The target, an mRNA interferase from Oscillospiraceae: MKHILRGQVYLAILTGTGCEQRGKRPVLIIQNNIGNHFSPTTLVAPITSSKKKRNLPVHVPVESNRHYKDSVILCEQIQVMDKSRLRKKLCTLGDDVMEQVDRAVEVSFDLNGGNTNE

The starting nanobody: QVQLVESGGGLVQPGGSLRLSCVASGFTLDFSEVNWFRQAPGKEREFVAGVNLWFGPTYYADSVKGRFTVSRDDAKNTVYLQMNSLKPEDTGVYYCKREDYDNGEVLWGQGTQVTVSS

A model of the two together, with the target as the first chain:
Amino acid sequence: MKHILRGQVYLAILTGTGCEQRGKRPVLIIQNNIGNHFSPTTLVAPITSSKKKRNLPVHVPVESNRHYKDSVILCEQIQVMDKSRLRKKLCTLGDDVMEQVDRAVEVSFDLNGGNTNE
Amino acid sequence: QVQLVESGGGLVQPGGSLRLSCVASGFTLDFSEVNWFRQAPGKEREFVAGVNLWFGPTYYADSVKGRFTVSRDDAKNTVYLQMNSLKPEDTGVYYCKREDYDNGEVLWGQGTQVTVSS
């Protein structure tokens, strides 16, 4: 069983029917770590290249550094994923990026919607 | 036209070295995975080594660990395979494969022959 943690990025194997595409995609683990420990599934947000940026509050930019290129986390495209579809761990994102992810997920699910006007 | 072109193969004595190049044209090597495969006559194509061009981890088949190194030169749009301490079992046609993380498109080069023989 994989020991996965929120904030880790994995290559995931997309195997599917219907609308799902096949192939390897980078995904960010966003499920809480109690769920990550006890469930055979997790929740992930896909990561895409910065050239697909839409400048939306549900998109979190990951700025390049010496180790990786600019990219975007798509927090409106959250999906469930069986842990068996996770391949290699690529990195762990820092707390500052994960705080932005927290805000983007709140927007995506309208968790503060009764109290905000986007 | 979009393509990958391998070069740098040849005939070398056991214990020798070669550096293979995988040059992309018509597109930029980014946000993708580039893997090297090899195929000996009568055998299936096997994974040798690869690199994630987004975040940079490299990975190697057990048979080549410590002898082969993958590297990249973004300015030349090129991924390299440095092969040291070559053995006769390393003989084969070496291919590079690129899989795009945004759309899943797969592109193969045409291959370059490596022959390790006295």

The site spans target strands bearing Val9, Leu11, Lys24 to Pro26, Ile47 to Ser49, Val62, Ser71, Leu90 and Cys91, and loops bearing Arg22, Glu63 to Arg66, Asp70, Lys88 and Lys89. Numbering is sequential along each chain, not an antibody scheme. All structures and outcomes here come from computation, with nothing measured in an assay. Each mutant is compared with the parent sequence, the best design so far, beginning with a nanobody that has no reliable modelled placement.

## Positions 30 and 55

What happens with p.Asp30Trp in CDR1 and p.Phe55Met in CDR2? The mutant is predicted to bind far better, and both mutations are kept. It now docks convincingly, with Trp30 against target Ser49 and Asp70, and Met55 against target Ser64 and Cys91. This comparison cannot divide the credit.

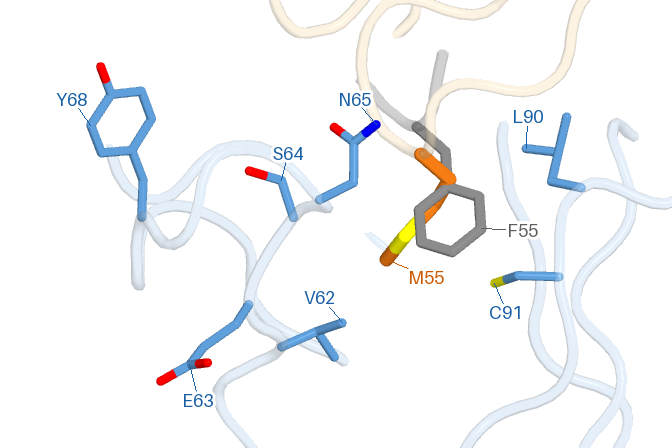
The mutation p.Phe55Met near target Ser64 and Cys91, with the old side chain gray, the new one orange and target residues blue. Dashes in these pictures mark polar contacts in a single prediction; only those that persist from model to model count as bonds in the text.

## Positions 52 and 53

How do p.Asn52Gly and p.Leu53Asp fare together in CDR2? They score far below the parent sequence. Asn52 rested on target Leu90 and Leu53 grazed target Asn65; now the nanobody cannot be placed reliably. Either added flexibility or the new charge could be responsible.

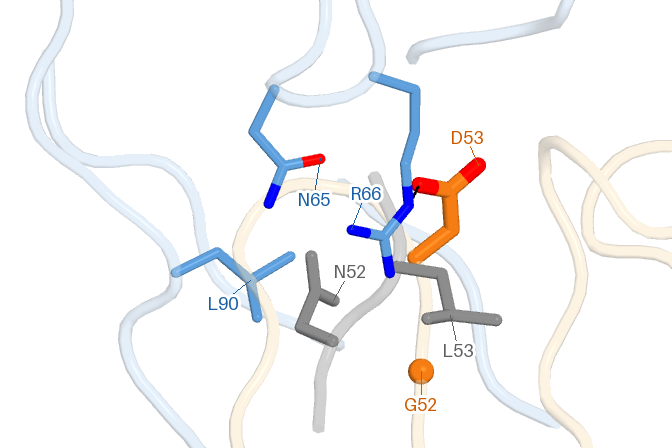
The mutations p.Asn52Gly and p.Leu53Asp near target Asn65, Arg66 and Leu90.

## Position 33

What does p.Glu33Met do in CDR1? It makes a much poorer predicted binder. Glu33 formed a salt bridge with target Lys24, whereas neutral methionine only brushes target Lys88 and Leu90. Binder Phe31 and Trp54 gain contacts with target Ser71 and Cys91, respectively, but these apparently cannot replace the charge pair.

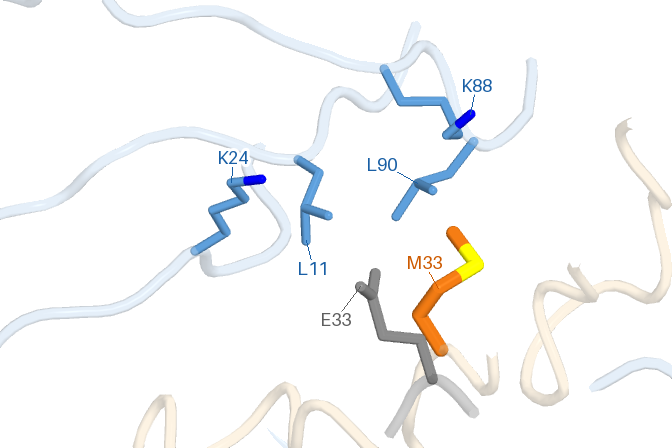
The mutation p.Glu33Met among target Lys24, Lys88 and Leu90.

## A ring at 55

What if p.Met55Phe restores the original residue while Trp30 stays? The mutant comes out far behind in the prediction. Met55 lay against target Ser64 and Cys91, and with phenylalanine no dependable docking remains. Trp30 alone is therefore not enough.

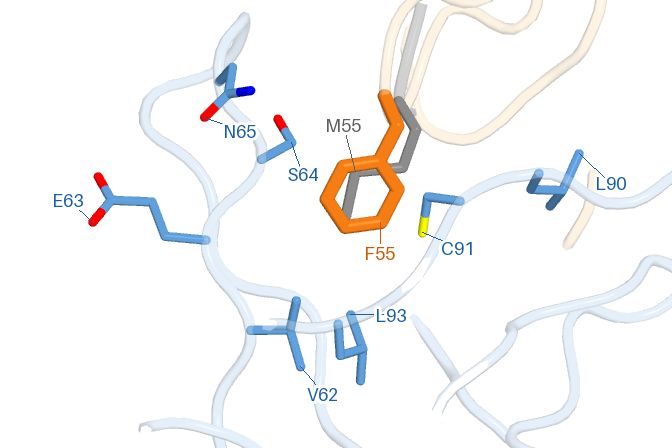
The mutation p.Met55Phe near target Ser64 and Cys91.

## An amide at 55

And p.Met55Asn? It is predicted to bind worse. Asparagine gives up methionine's contacts, instead touching target Leu90 and hydrogen bonding to its backbone, while binder Trp54 reaches target Cys91. A short polar group probably fills this spot less well than a flexible, nonpolar chain.

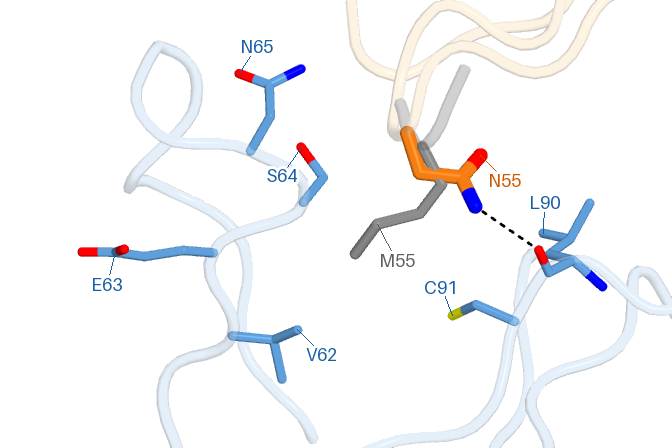
The mutation p.Met55Asn near target Ser64, Leu90 and Cys91.

## Positions 31 and 106

Where do p.Phe31Gly in CDR1 and p.Val106Thr in CDR3 lead? The mutant scores far below the parent sequence, with no credible placement. Phe31 covered target Pro26, Ile47, Thr48 and Ser49, while Val106 had no consistent contact. Losing the ring is the likelier cause, though the pair cannot prove it.

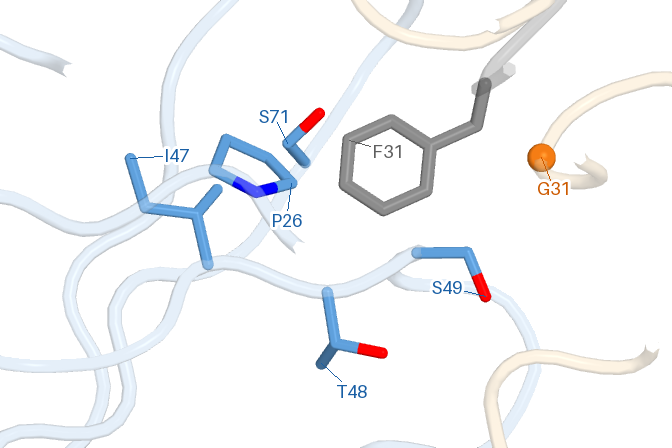
The mutation p.Phe31Gly beside target Pro26, Ile47, Thr48 and Ser49.

## Positions 59 and 100

What about p.Tyr59Leu in CDR2 with p.Asp100Lys in CDR3? Predicted binding is far worse, and the docking becomes uncertain. Tyr59 leaned on target Lys88, and Asp100 just reached target Lys24. Removing the ring could hurt, as could setting lysine beside lysine.

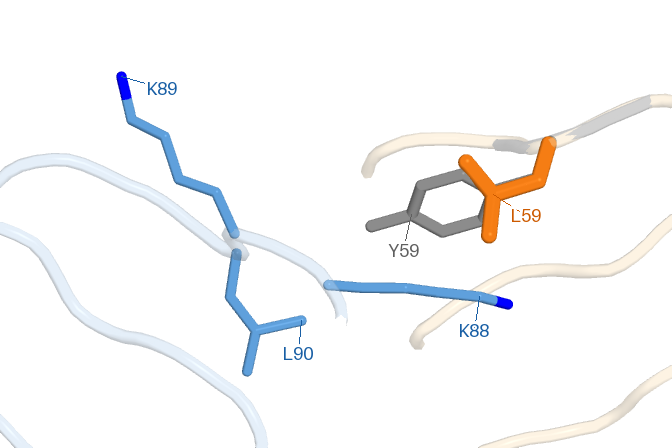
The mutation p.Tyr59Leu near target Lys88, with the mutant overlaid on the parent's pose.

## The hydroxyl at 59

How does p.Tyr59Phe compare? It comes out ahead in the prediction and joins the parent sequence. The ring still lies against target Lys88, and binder Pro57 now meets target Leu90. Aromatic rings suit lysine's hydrocarbon stem, and shedding the hydroxyl may let the loop settle closer.

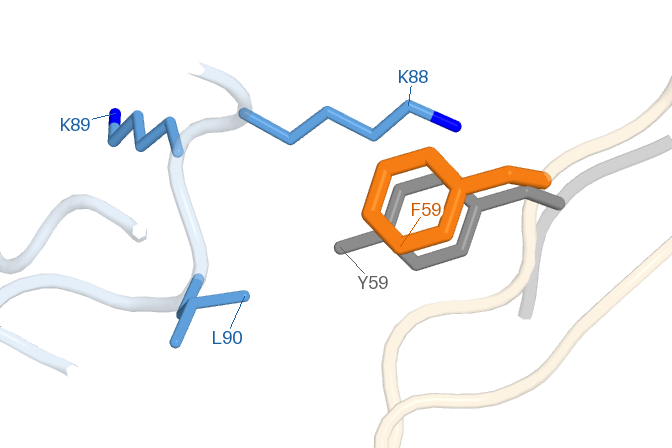
The mutation p.Tyr59Phe near target Lys88 and Leu90.

## A ring at 52

What follows from p.Asn52Phe? This is a poorer predicted binder. Phenylalanine adds target Leu11 and Lys88 to asparagine's contact with Leu90. However, binder Trp54 loses its contact with target Ser64 and its backbone hydrogen bond to target Asn65, and binder Pro57 leaves Leu90. The added bulk seems to displace its neighbours.

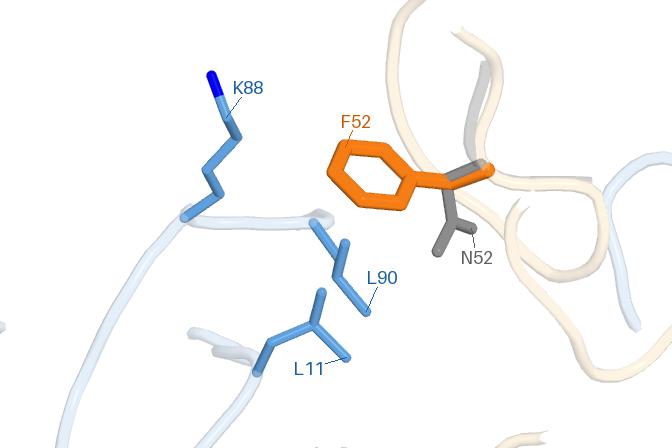
The mutation p.Asn52Phe among target Leu11, Lys88 and Leu90.

## Positions 56 and 102

What comes of p.Gly56Ala in CDR2 with p.Asp102Asn in CDR3? The mutant falls far behind in the prediction and lacks a trustworthy placement. Gly56 only skimmed target Asn65, but Asp102 made a salt bridge with target Arg25 and hydrogen bonds to Arg25, Thr48 and Ser49. Neutralizing it may weaken that network, although alanine could also strain CDR2.

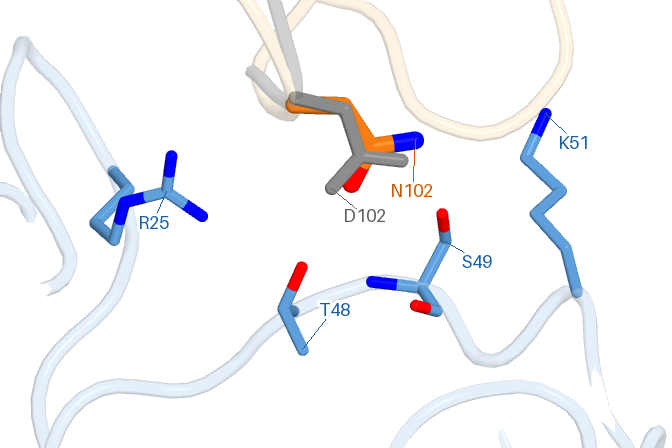
The mutation p.Asp102Asn near target Arg25, Thr48 and Ser49, with the mutant overlaid on the parent's pose.

## A charge at 52

What does p.Asn52Asp bring? It scores above the parent sequence and is carried forward. Aspartate keeps the contact with target Leu90, and binder Glu33 gains a salt bridge with target Lys88. Unlike phenylalanine, it preserves asparagine's size, and its charge plausibly suits this lysine-rich patch.

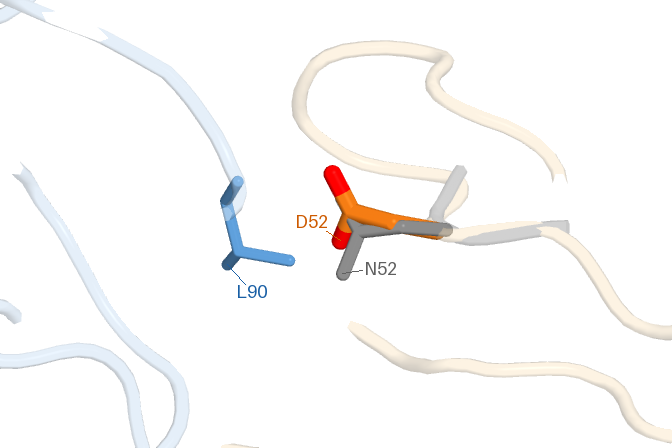
The mutation p.Asn52Asp beside target Leu90.

## Position 55 in a new setting

How does p.Met55Phe fare with Asp52 and Phe59 present? It is predicted to bind far worse. Met55 touched target Ser64 and Cys91, with a backbone hydrogen bond to Asn65; phenylalanine keeps Cys91 but turns to Val9, Pro26 and Leu90. Binder Trp54 loses Val9 and Pro26 and shifts to target Asp70, which binder Trp30 leaves. The ring appears to compete for Trp54's place.

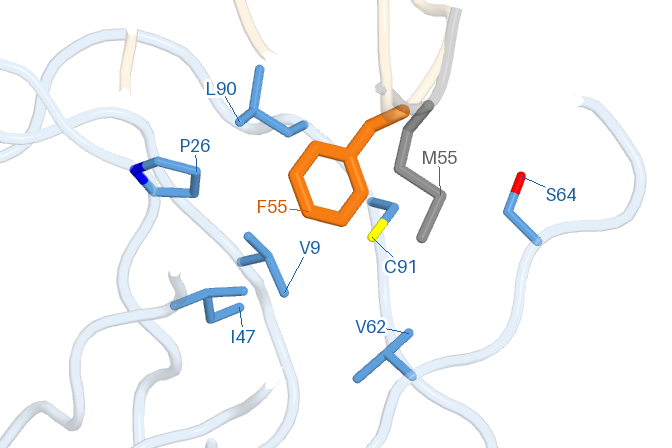
The mutation p.Met55Phe among target Val9, Pro26, Leu90 and Cys91.

## An imidazole at 31

What is the effect of p.Phe31His? The mutant is a much poorer predicted binder, and its position on the target is unresolved. Phe31 lay across target Pro26 and Ile47 to Ser49. Histidine's smaller, polar ring probably matches the nonpolar part of that surface poorly.

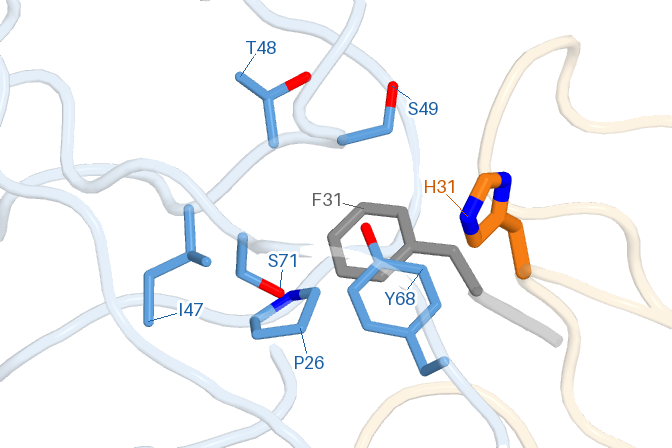
The mutation p.Phe31His near target Pro26, Ile47, Thr48 and Ser49.

## A phenol at 31

And p.Phe31Tyr, which adds only a hydroxyl? It scores far below the parent sequence, without a convincing fit. The space phenylalanine occupied against target Pro26 and Ile47 may offer that hydroxyl neither room nor a partner.

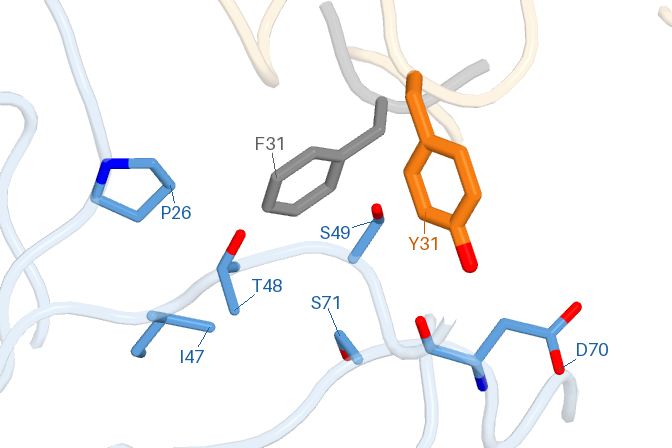
The mutation p.Phe31Tyr near target Pro26, Ile47 and Ser49, with the mutant overlaid on the parent's pose.

## Glycine at 31

What does p.Phe31Gly do by itself? It lands far behind in the prediction, with no settled docking. Glycine has no side chain to cover target Pro26 and Ile47 to Ser49, and this loss does the damage without any change at binder position 106.

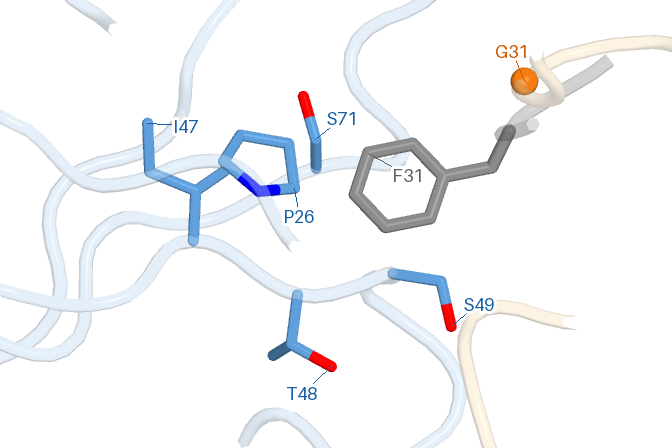
The mutation p.Phe31Gly near target Pro26, Ile47 and Ser49, with the mutant overlaid on the parent's pose.

## Branching at 53

How does p.Leu53Ile turn out? Predicted binding is far worse, and the placement becomes unreliable. Leu53 hardly reached target Asn65, so the contacts do not explain this. Branching nearer the backbone might disturb the shape of CDR2.

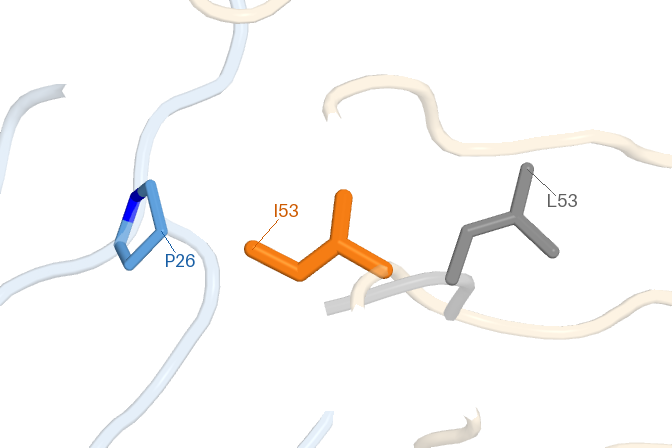
The mutation p.Leu53Ile near target Pro26, with the mutant overlaid on the parent's pose.

## What the target asks for

The best design carries p.Asp30Trp, p.Asn52Asp, p.Phe55Met and p.Tyr59Phe. It has a confidently modelled interface and is predicted to bind far better than the starting nanobody.

Its sequence: QVQLVESGGGLVQPGGSLRLSCVASGFTLWFSEVNWFRQAPGKEREFVAGVDLWMGPTFYADSVKGRFTVSRDDAKNTVYLQMNSLKPEDTGVYYCKREDYDNGEVLWGQGTQVTVSS

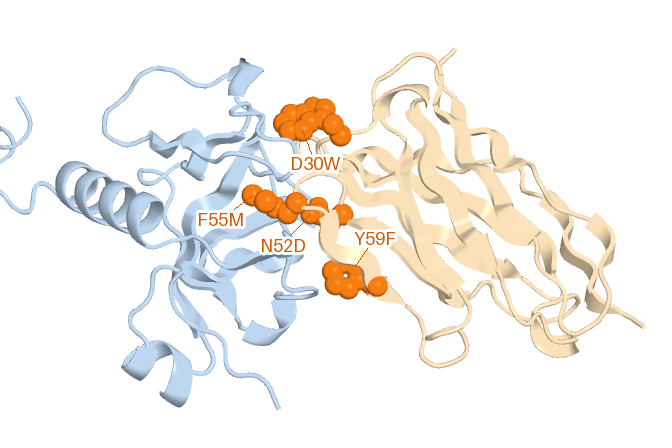
The final complex, with the target pale blue, the binder pale orange and side chains that differ from the start as orange spheres.

The predictions favor a closely fitted nonpolar centre: binder Phe31 over target Pro26 and Ile47, flexible Met55 against target Ser64 and Cys91, and Phe59 on target Lys88. Binder Trp54, never mutated, spans target Val9, Pro26, Ile47 and Leu90 and hydrogen bonds to Asn65 and Ser71. Binder Trp30 and Tyr101 add aromatic contacts, though their separate contributions are untested.

Around that centre, the predictions favor acidic side chains facing the target's basic ones. Binder Glu33 pairs with target Lys24 and Lys88, and compact Asp52 is preferred nearby. Binder Glu99 also pairs with target Lys24, framework Asp74 with target Arg66, and Asp102 hydrogen bonds to target Arg25, Thr48 and Ser49.

On the binder, the predictions argue against phenylalanine at 52 or 55, asparagine at 55, methionine at 33, isoleucine at 53, and a polar ring or glycine at 31. Extra contacts are not favored when they displace Trp54.